# Mutating a nanobody against a SmpA/OmlA lipoprotein

The target is a lipoprotein SmpA/OmlA domain-containing protein from Rhodocyclales.

Target sequence, possibly a single domain: MIVVAMFALTACASHGTRFDMADVEAMQPGVTTYDEAVQKLGKPKAQNFAADGSKTVTWIYATALGARGTKIAFDKDGKMVRIMSKVE

Starting nanobody, numbered sequentially rather than by an antibody scheme: QVQLQESGGGLVQAGGSLRLSCAASGSIGSILSMGWYRQAPGKEREFVATILSGGDTDYADSVKGRFTISRDNAKNTVYLQMNSLKPEDTAVYYCAVDVYYRDRLIIIQDYWGQGTQVTVSS

Structure prediction before any mutation:
Amino acid sequence: MIVVAMFALTACASHGTRFDMADVEAMQPGVTTYDEAVQKLGKPKAQNFAADGSKTVTWIYATALGARGTKIAFDKDGKMVRIMSKVE
Amino acid sequence: QVQLQESGGGLVQAGGSLRLSCAASGSIGSILSMGWYRQAPGKEREFVATILSGGDTDYADSVKGRFTISRDNAKNTVYLQMNSLKPEDTAVYYCAVDVYYRDRLIIIQDYWGQGTQVTVSS
């Protein structure tokens, strides 16, 4: 009974699409594409584009218990450049 | 709501060294990363170096082996040690931080300093 009530409370307080931080850590600079990142992490929270066609892309999954997130840079050809930030 | 203050820029001869500092203050959430970017006249701003809260670092290829990023968590301060400076390193250097805010929009917000000039003469 108590376990069911705890699950019901946590199921109502989420933001973003769940993803594993291990999938972020597995990405390879110059190899992983933006499209592959979306397949693994889901829909991004935000994007910022630079004049040269590069971008930074933010994913966040947050619940009442905590958050995980990342901001990743992609070059003009859609190839991953670096992980700019992680939250866990 | 976060203020960044860079210092340590100046004029130096090629082969010399400089150390840049950037102190973060204000309503600081969780700082996820601190880093340095630069912009030379007539060029786009480019990445130089970053350090993540977990300690992982990354550098632009053009500065690897010459520049070292570090941070002092107690002071919310990031440093860039620049050795073996070249005229091509001449630029305005900007400090940037990414901050996580849970209590508002659940966002990662970037903040930027005003920049410090580094000039490397031949």
């Amino acid at each position: 009974m108590i376990v069911v009530a705890m699950f019901a409370l946590t199921a109502c307080a989420s933001h973003g699409t769940r993803f594993d931080m291990a999938d972020v850590e597995a990405m390879q600079p110059g190899v992983t594409t933006y499209d592959e990142a979306v397949q693994k992490l889901g829909k991004p929270k935000a994007q910022n584009f630079a004049a040269d066609g590069s971008k930074t892309v933010t994913w966040i999954y947050a619940t009442a218990l905590g958050a995980r997130g990342t901001k990743i840079a992609f070059d003009k050809d859609g190839k991953m450049v670096r992980i700019m930030s992680k939250v866990e | 709501q976060v203020q960044l203050q860079e210092s340590g820029g100046g004029l130096v001869q090629a082969g010399g060294s400089l150390r840049l500092s950037c102190a973060a203050s204000g309503s600081i959430g969780s700082i996820l990363s601190m880093g340095w970017y630069r912009q030379a006249p007539g060029k786009e701003r480019e990445f130089v170096a970053t350090i993540l809260s977990g300690g992982d670092t990354d550098y632009a290829d053009s500065v690897k082996g010459r520049f070292t990023i570090s941070r002092d968590n107690a002071k919310n301060t990031v440093y860039l040690q620049m050795n073996s400076l070249k005229p091509e390193d001449t630029a305005v250097y900007y400090c940037a931080v990414d901050v996580y805010y849970r209590d508002r929009l659940i966002i990662i917000q970037d903040y930027w300093g005003q920049g410090t000039q580094v000039t490397v003469s031949s």

Every structure here is a computed model, and every binding outcome is a prediction rather than a measurement.

## S33A

Q: How does S33A rate as a change to binding?

A: Very harmful, most likely. In the binder's CDR1 loop, S33 hydrogen-bonds to target S85 and the backbone of M84. Alanine rests against S85 but makes neither bond, suggesting that the hydroxyl matters. The starting design remains the incumbent, the best so far.

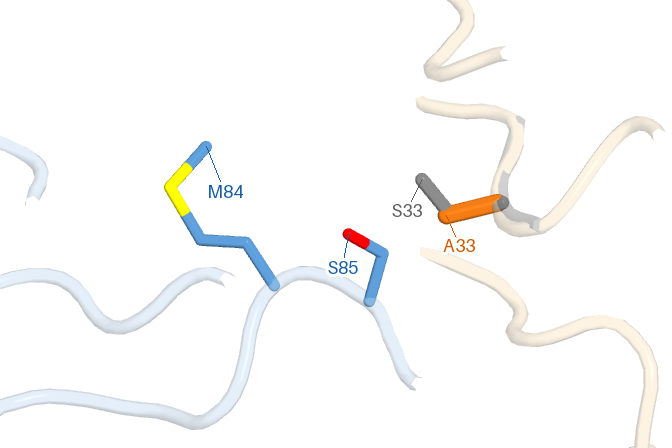
S33A beside target M84 and S85, with the old side chain gray, the new one orange and target residues blue. Each close-up shows one of several predicted models, with close polar atoms joined by dashes; some don't hold up in repeat predictions, and the text doesn't count them.

## L32I

Q: Quick check on L32I: gain, loss or wash?

A: A predicted loss. CDR1's L32 lies against target S85, K86 and V87. Isoleucine loses K86, and binder S33 trades its hydrogen bond to S85 for simple packing. Branching nearer the backbone may fit poorly here, and a new contact between binder I106 and target I60 does not compensate.

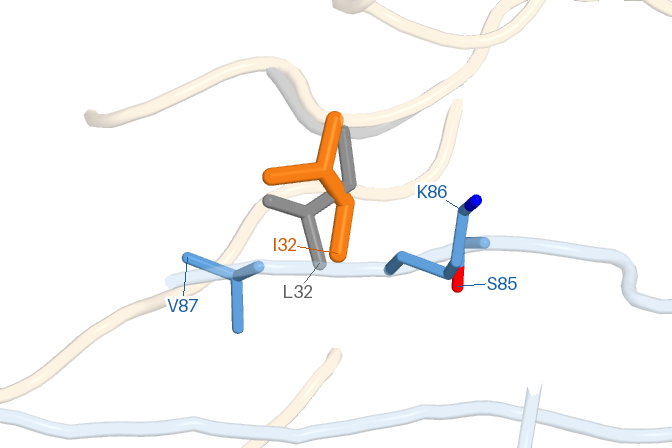
L32I beside target S85, K86 and V87.

## L32V, D98G and Y100M

Q: What is expected of L32V, D98G and Y100M together?

A: Binding is likely much impaired. In the incumbent, L32 meets target S85 through V87, while CDR3's Y100 covers A67 and V87. Binder D98 forms a salt bridge with target K71 and a hydrogen bond with S85. Glycine can replace neither, but this mutant has no reliable placement, and the blame cannot be divided.

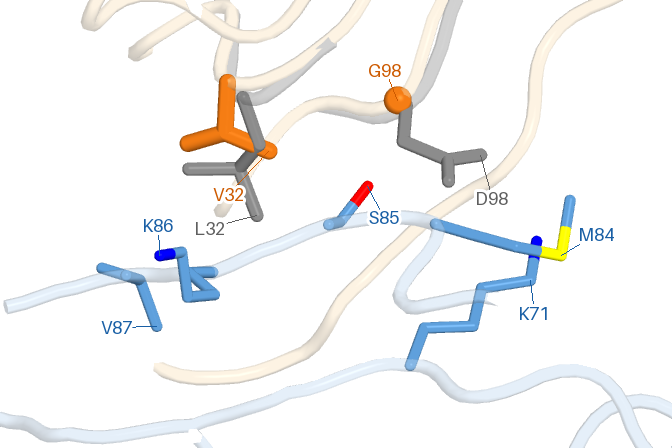
D98G and L32V laid onto the incumbent's pose, near target K71 and M84 through V87.

## R102N

Q: Is the R102N mutant predicted to be the better binder?

A: No, it is predicted to be far worse. CDR3's R102 hydrogen-bonds to the backbone of target T63. Asparagine is shorter and uncharged, so lost reach or charge may matter, though its own contacts are uncertain.

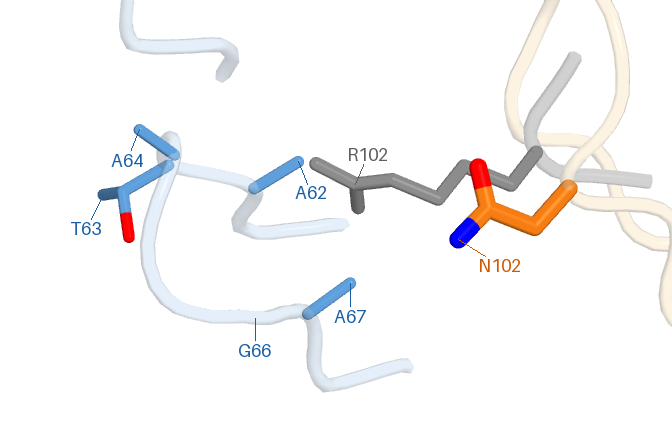
R102N near target A62, T63, A64, G66 and A67.

## L52I, D98A and I108F

Q: Would L52I, D98A and I108F compromise the binder's hold?

A: Yes, a severe loss is predicted. Originally, CDR2's L52 rests on target K86, and CDR3's I108 on T58. Alanine at binder position 98 removes the charge that pairs with target K71. That is a plausible cause, but three simultaneous mutations and an unresolved binding mode leave it unproven.

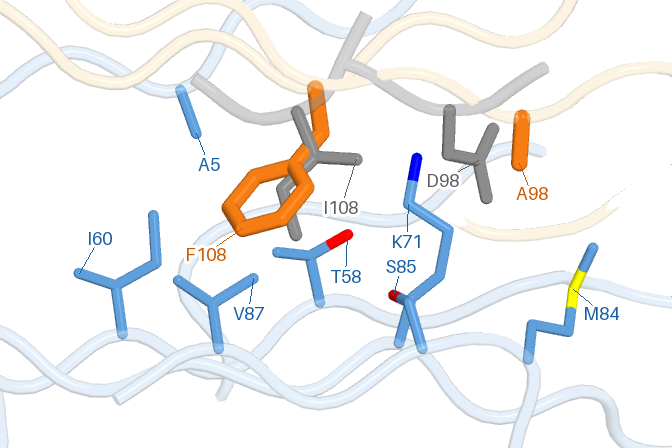
I108F and D98A with target residues including T58, I60, K71 and S85.

## S33I

Q: Is S33I predicted to improve on the incumbent?

A: No, it is a large step backward. Isoleucine cannot reproduce serine's side-chain hydrogen bonding at target M84 and S85, and its bulk may crowd that strand. The modelled complex settles into no trustworthy arrangement.

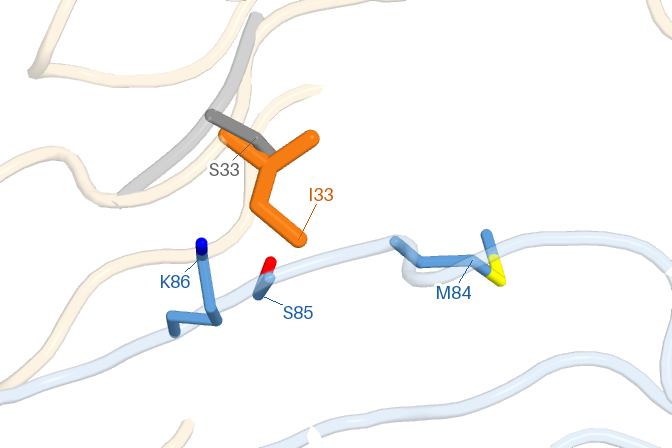
S33I laid onto the incumbent's pose, beside target M84, S85 and K86.

## D58N

Q: How does D58N rate as a modification?

A: Strongly harmful, by prediction. CDR2's D58 lies against target R82 and forms a salt bridge with it. Asparagine keeps roughly the same shape without the charge, which points to the ion pair as important, although the mutant cannot be placed with confidence.

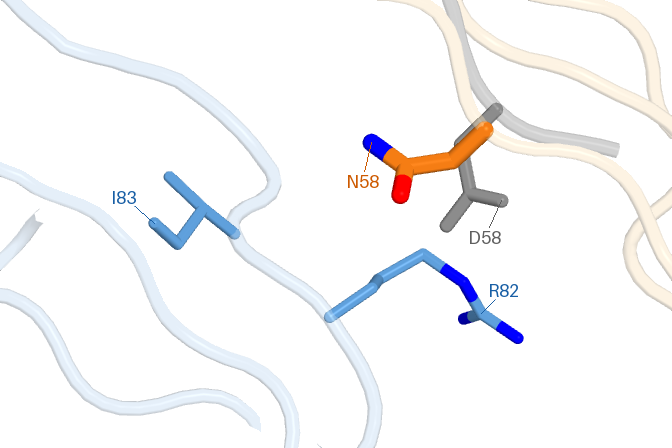
D58N beside target R82 and I83.

## S30R

Q: Is S30R a gain, a loss or a wash?

A: A predicted gain, and it becomes the incumbent. CDR1's S30 has no consistent target contact, whereas the longer arginine grazes V87 and E88. Elsewhere, the backbone hydrogen bond to target K45 moves from binder L105 to I106, which also gains target I60, and binder Y100 loses target A67. These small shifts do not clearly explain the benefit.

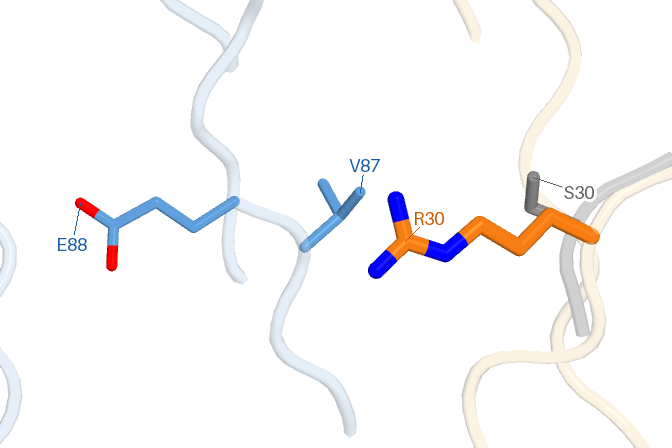
S30R near target V87 and E88.

## R30Y

Q: What is the expected outcome of R30Y relative to the incumbent?

A: Likely far weaker binding, so arginine stays. A rigid aromatic ring may be harder to accommodate near target V87 and E88 than a flexible chain. Arginine's light contacts hardly account for so large a drop, and tyrosine's position is uncertain.

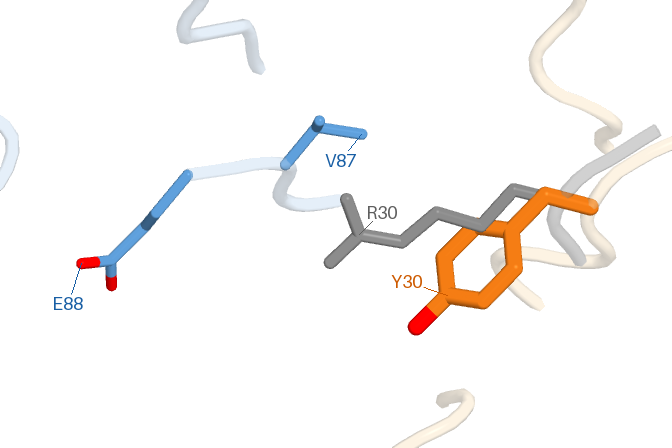
R30Y near target V87 and E88.

## R30Q

Q: Is the R30Q mutant predicted to bind better?

A: No, it is predicted to be comparable, and R30 is kept. Glutamine brushes target V87 but no longer E88, while binder Y100 regains target A67. A positive charge therefore seems dispensable here.

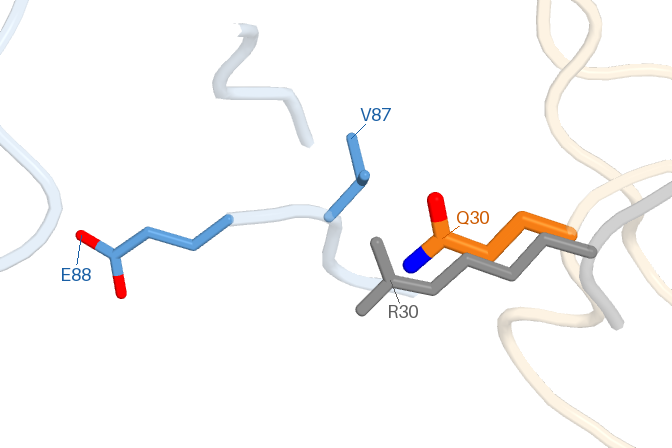
R30Q near target V87 and E88.

## S33D

Q: Would S33D loosen the binder's hold?

A: Yes, drastically, according to the prediction. Aspartate is polar, but normally cannot donate a side-chain hydrogen bond as serine does. It may also bury an unpaired charge against target M84 and S85, though no dependable structure emerges to confirm this.

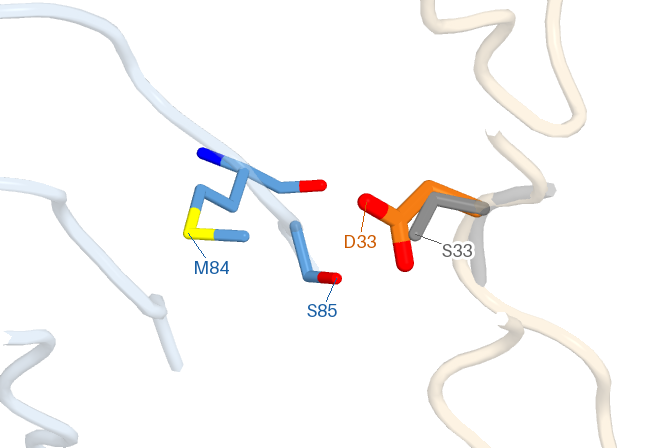
S33D laid onto the incumbent's pose, beside target M84 and S85.

## Y100W

Q: Is Y100W predicted to be an improvement on the incumbent?

A: Yes, and it is carried forward with S30R. Tyrosine rests only on target V87, while the larger tryptophan spans I60, A67 and V87, probably covering this hydrophobic patch better. Binder R30 also settles onto V87, and binder I108 onto target T70. The gain comes despite binder L32, R102 and I106 losing their respective links to target K86, T63 and H15.

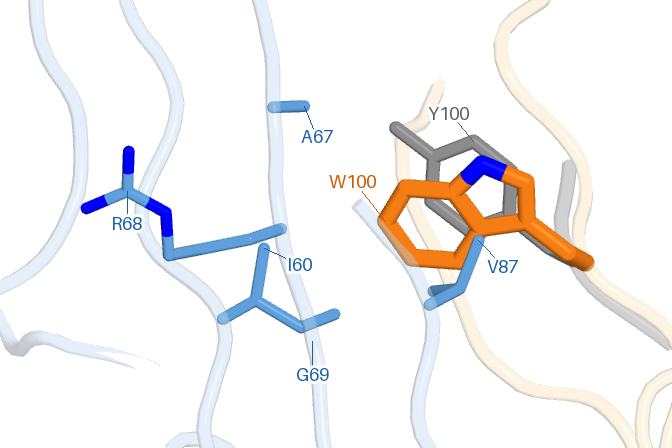
Y100W among target I60, A67, R68, G69 and V87.

## S33F

Q: How would you rate S33F for binding?

A: Very harmful, most likely. Phenylalanine removes the hydroxyl facing target M84 and S85 and adds a large ring where there is probably little room. The model finds no convincing way to seat this mutant.

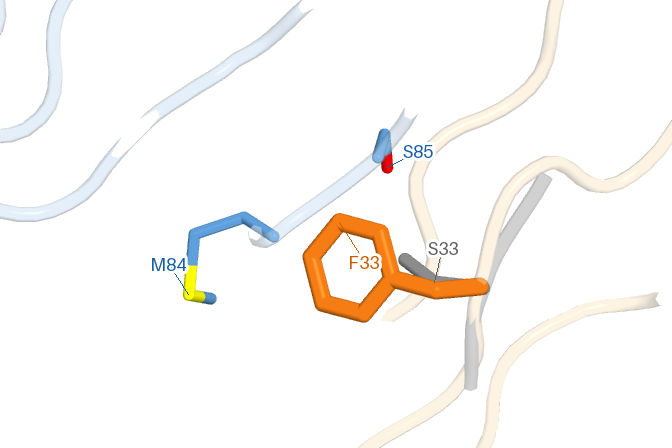
S33F laid onto the incumbent's pose, beside target M84 and S85.

## W100F, L105D and I107V

Q: Taken together, are W100F, L105D and I107V a gain, a loss or a wash?

A: A predicted gain, and all three CDR3 mutations join the incumbent. Where L105 has no steady partner, D105 forms a salt bridge with target K45. F100 keeps target A67 and V87 but gives up I60. V107 grazes target K45 as well as I60, which isoleucine already brushes.

Binder R30 gains a hydrogen bond to the backbone of target E88, and binder L32 and R102 recover their links to K86 and T63. The new salt bridge is an appealing explanation, but no mutant isolates it.

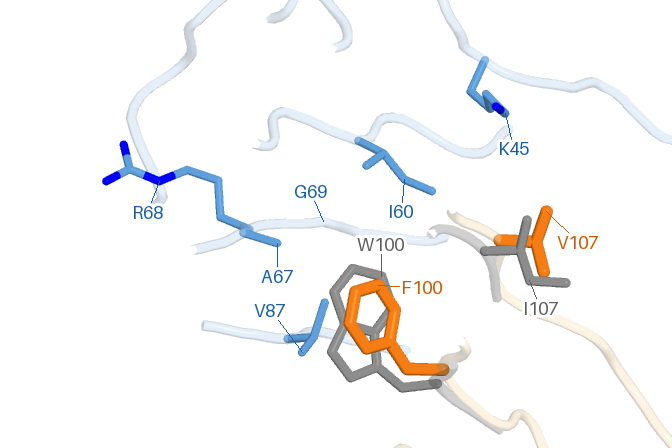
W100F and I107V with target residues including K45, I60, A67 and V87.

## F100I

Q: How is F100I expected to compare with the incumbent?

A: Binding is likely impaired, so F100 stays. Its ring covers target A67 and V87, whereas isoleucine only skims V87. Binder R30 also loses target V87 and E88, and binder L32 loses K86. Hydrophobicity alone seems insufficient without an aromatic ring's reach and breadth.

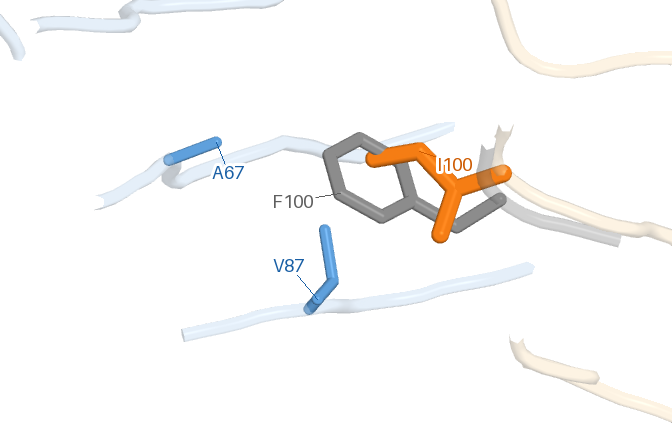
F100I beside target A67 and V87.

## R30I, L32A and I106F

Q: Is the mutant with R30I, L32A and I106F predicted to bind better?

A: No, about the same, so the incumbent stands. I30 loses the hydrogen bond to target E88 and only brushes V87, while A32 scarcely reaches S85 through V87. In CDR3, F106 keeps target H15 and I60 and adds A62, but loses the backbone bond to K45.

Meanwhile, binder S33 packs against target S85, binder S53 bonds to the K86 backbone, and binder F100 reaches I60. Gains and losses may simply cancel.

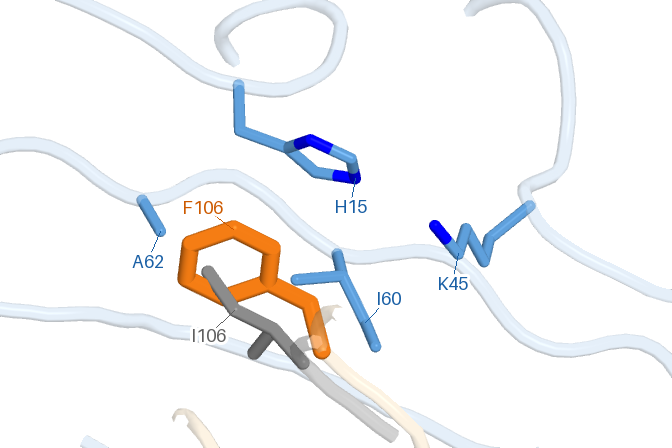
I106F among target H15, K45, I60 and A62.

## D98R, D105S and I106F

Q: Would D98R, D105S and I106F compromise the hold on the target?

A: Yes, it is expected to weaken sharply, and the incumbent is kept. The acidic partners of target K71 and K45 both disappear, and R98 may repel K71. I106F also appears in the previous, comparable mutant, so the charge changes are the likelier culprits, though this mutant's contacts cannot be established.

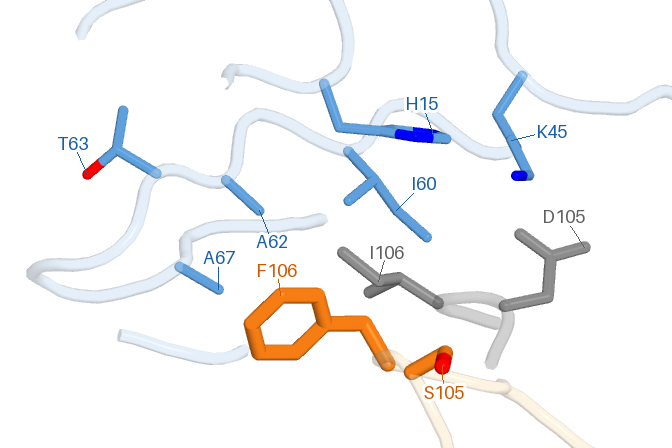
I106F and D105S laid onto the incumbent's pose, near target residues including H15, K45, I60 and A62.

## The best design: S30R, Y100F, L105D and I107V

With these four mutations, the nanobody is predicted to bind far better than the starting design, and its interface is modelled with confidence.

Final sequence: QVQLQESGGGLVQAGGSLRLSCAASGSIGRILSMGWYRQAPGKEREFVATILSGGDTDYADSVKGRFTISRDNAKNTVYLQMNSLKPEDTAVYYCAVDVFYRDRDIVIQDYWGQGTQVTVSS

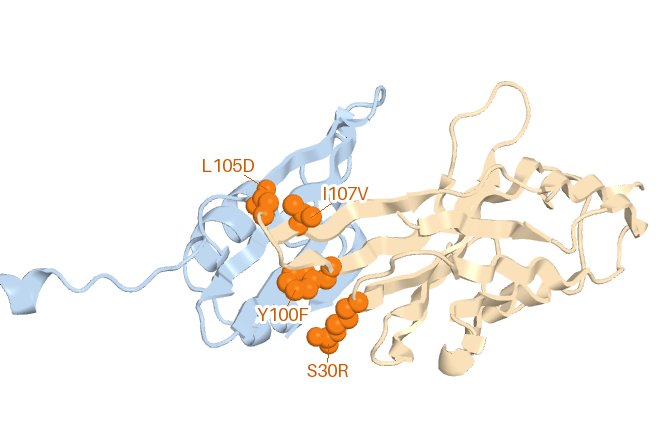
The final complex, with the target pale blue, the binder pale orange and side chains that differ from the start as orange spheres.

## What this target wants from a binder

The predictions favor acidic binder residues opposite the target's basic ones: D56 with K86, D58 with R82, D98 with K71 and D105 with K45. Only D58 is tested alone, but every mutant that replaces D98 fares far worse.

They also favor serine at binder position 33, bonded to target M84 and S85, and arginine at 102, reaching the backbone of target T63 and G66. Position 100 does best with an aromatic ring over target A67 and V87. Further packing comes from binder L32 on S85 through V87, framework F47 on R82, I106 on H15 and I60, and I108 on T58, T70 and K71. Binder position 30 suits a long, flexible side chain such as arginine or glutamine.

On the binder, the predictions argue against replacing S33, removing the paired acidic charges, shortening R102 to asparagine, putting tyrosine at 30, or using isoleucine at 32 or 100.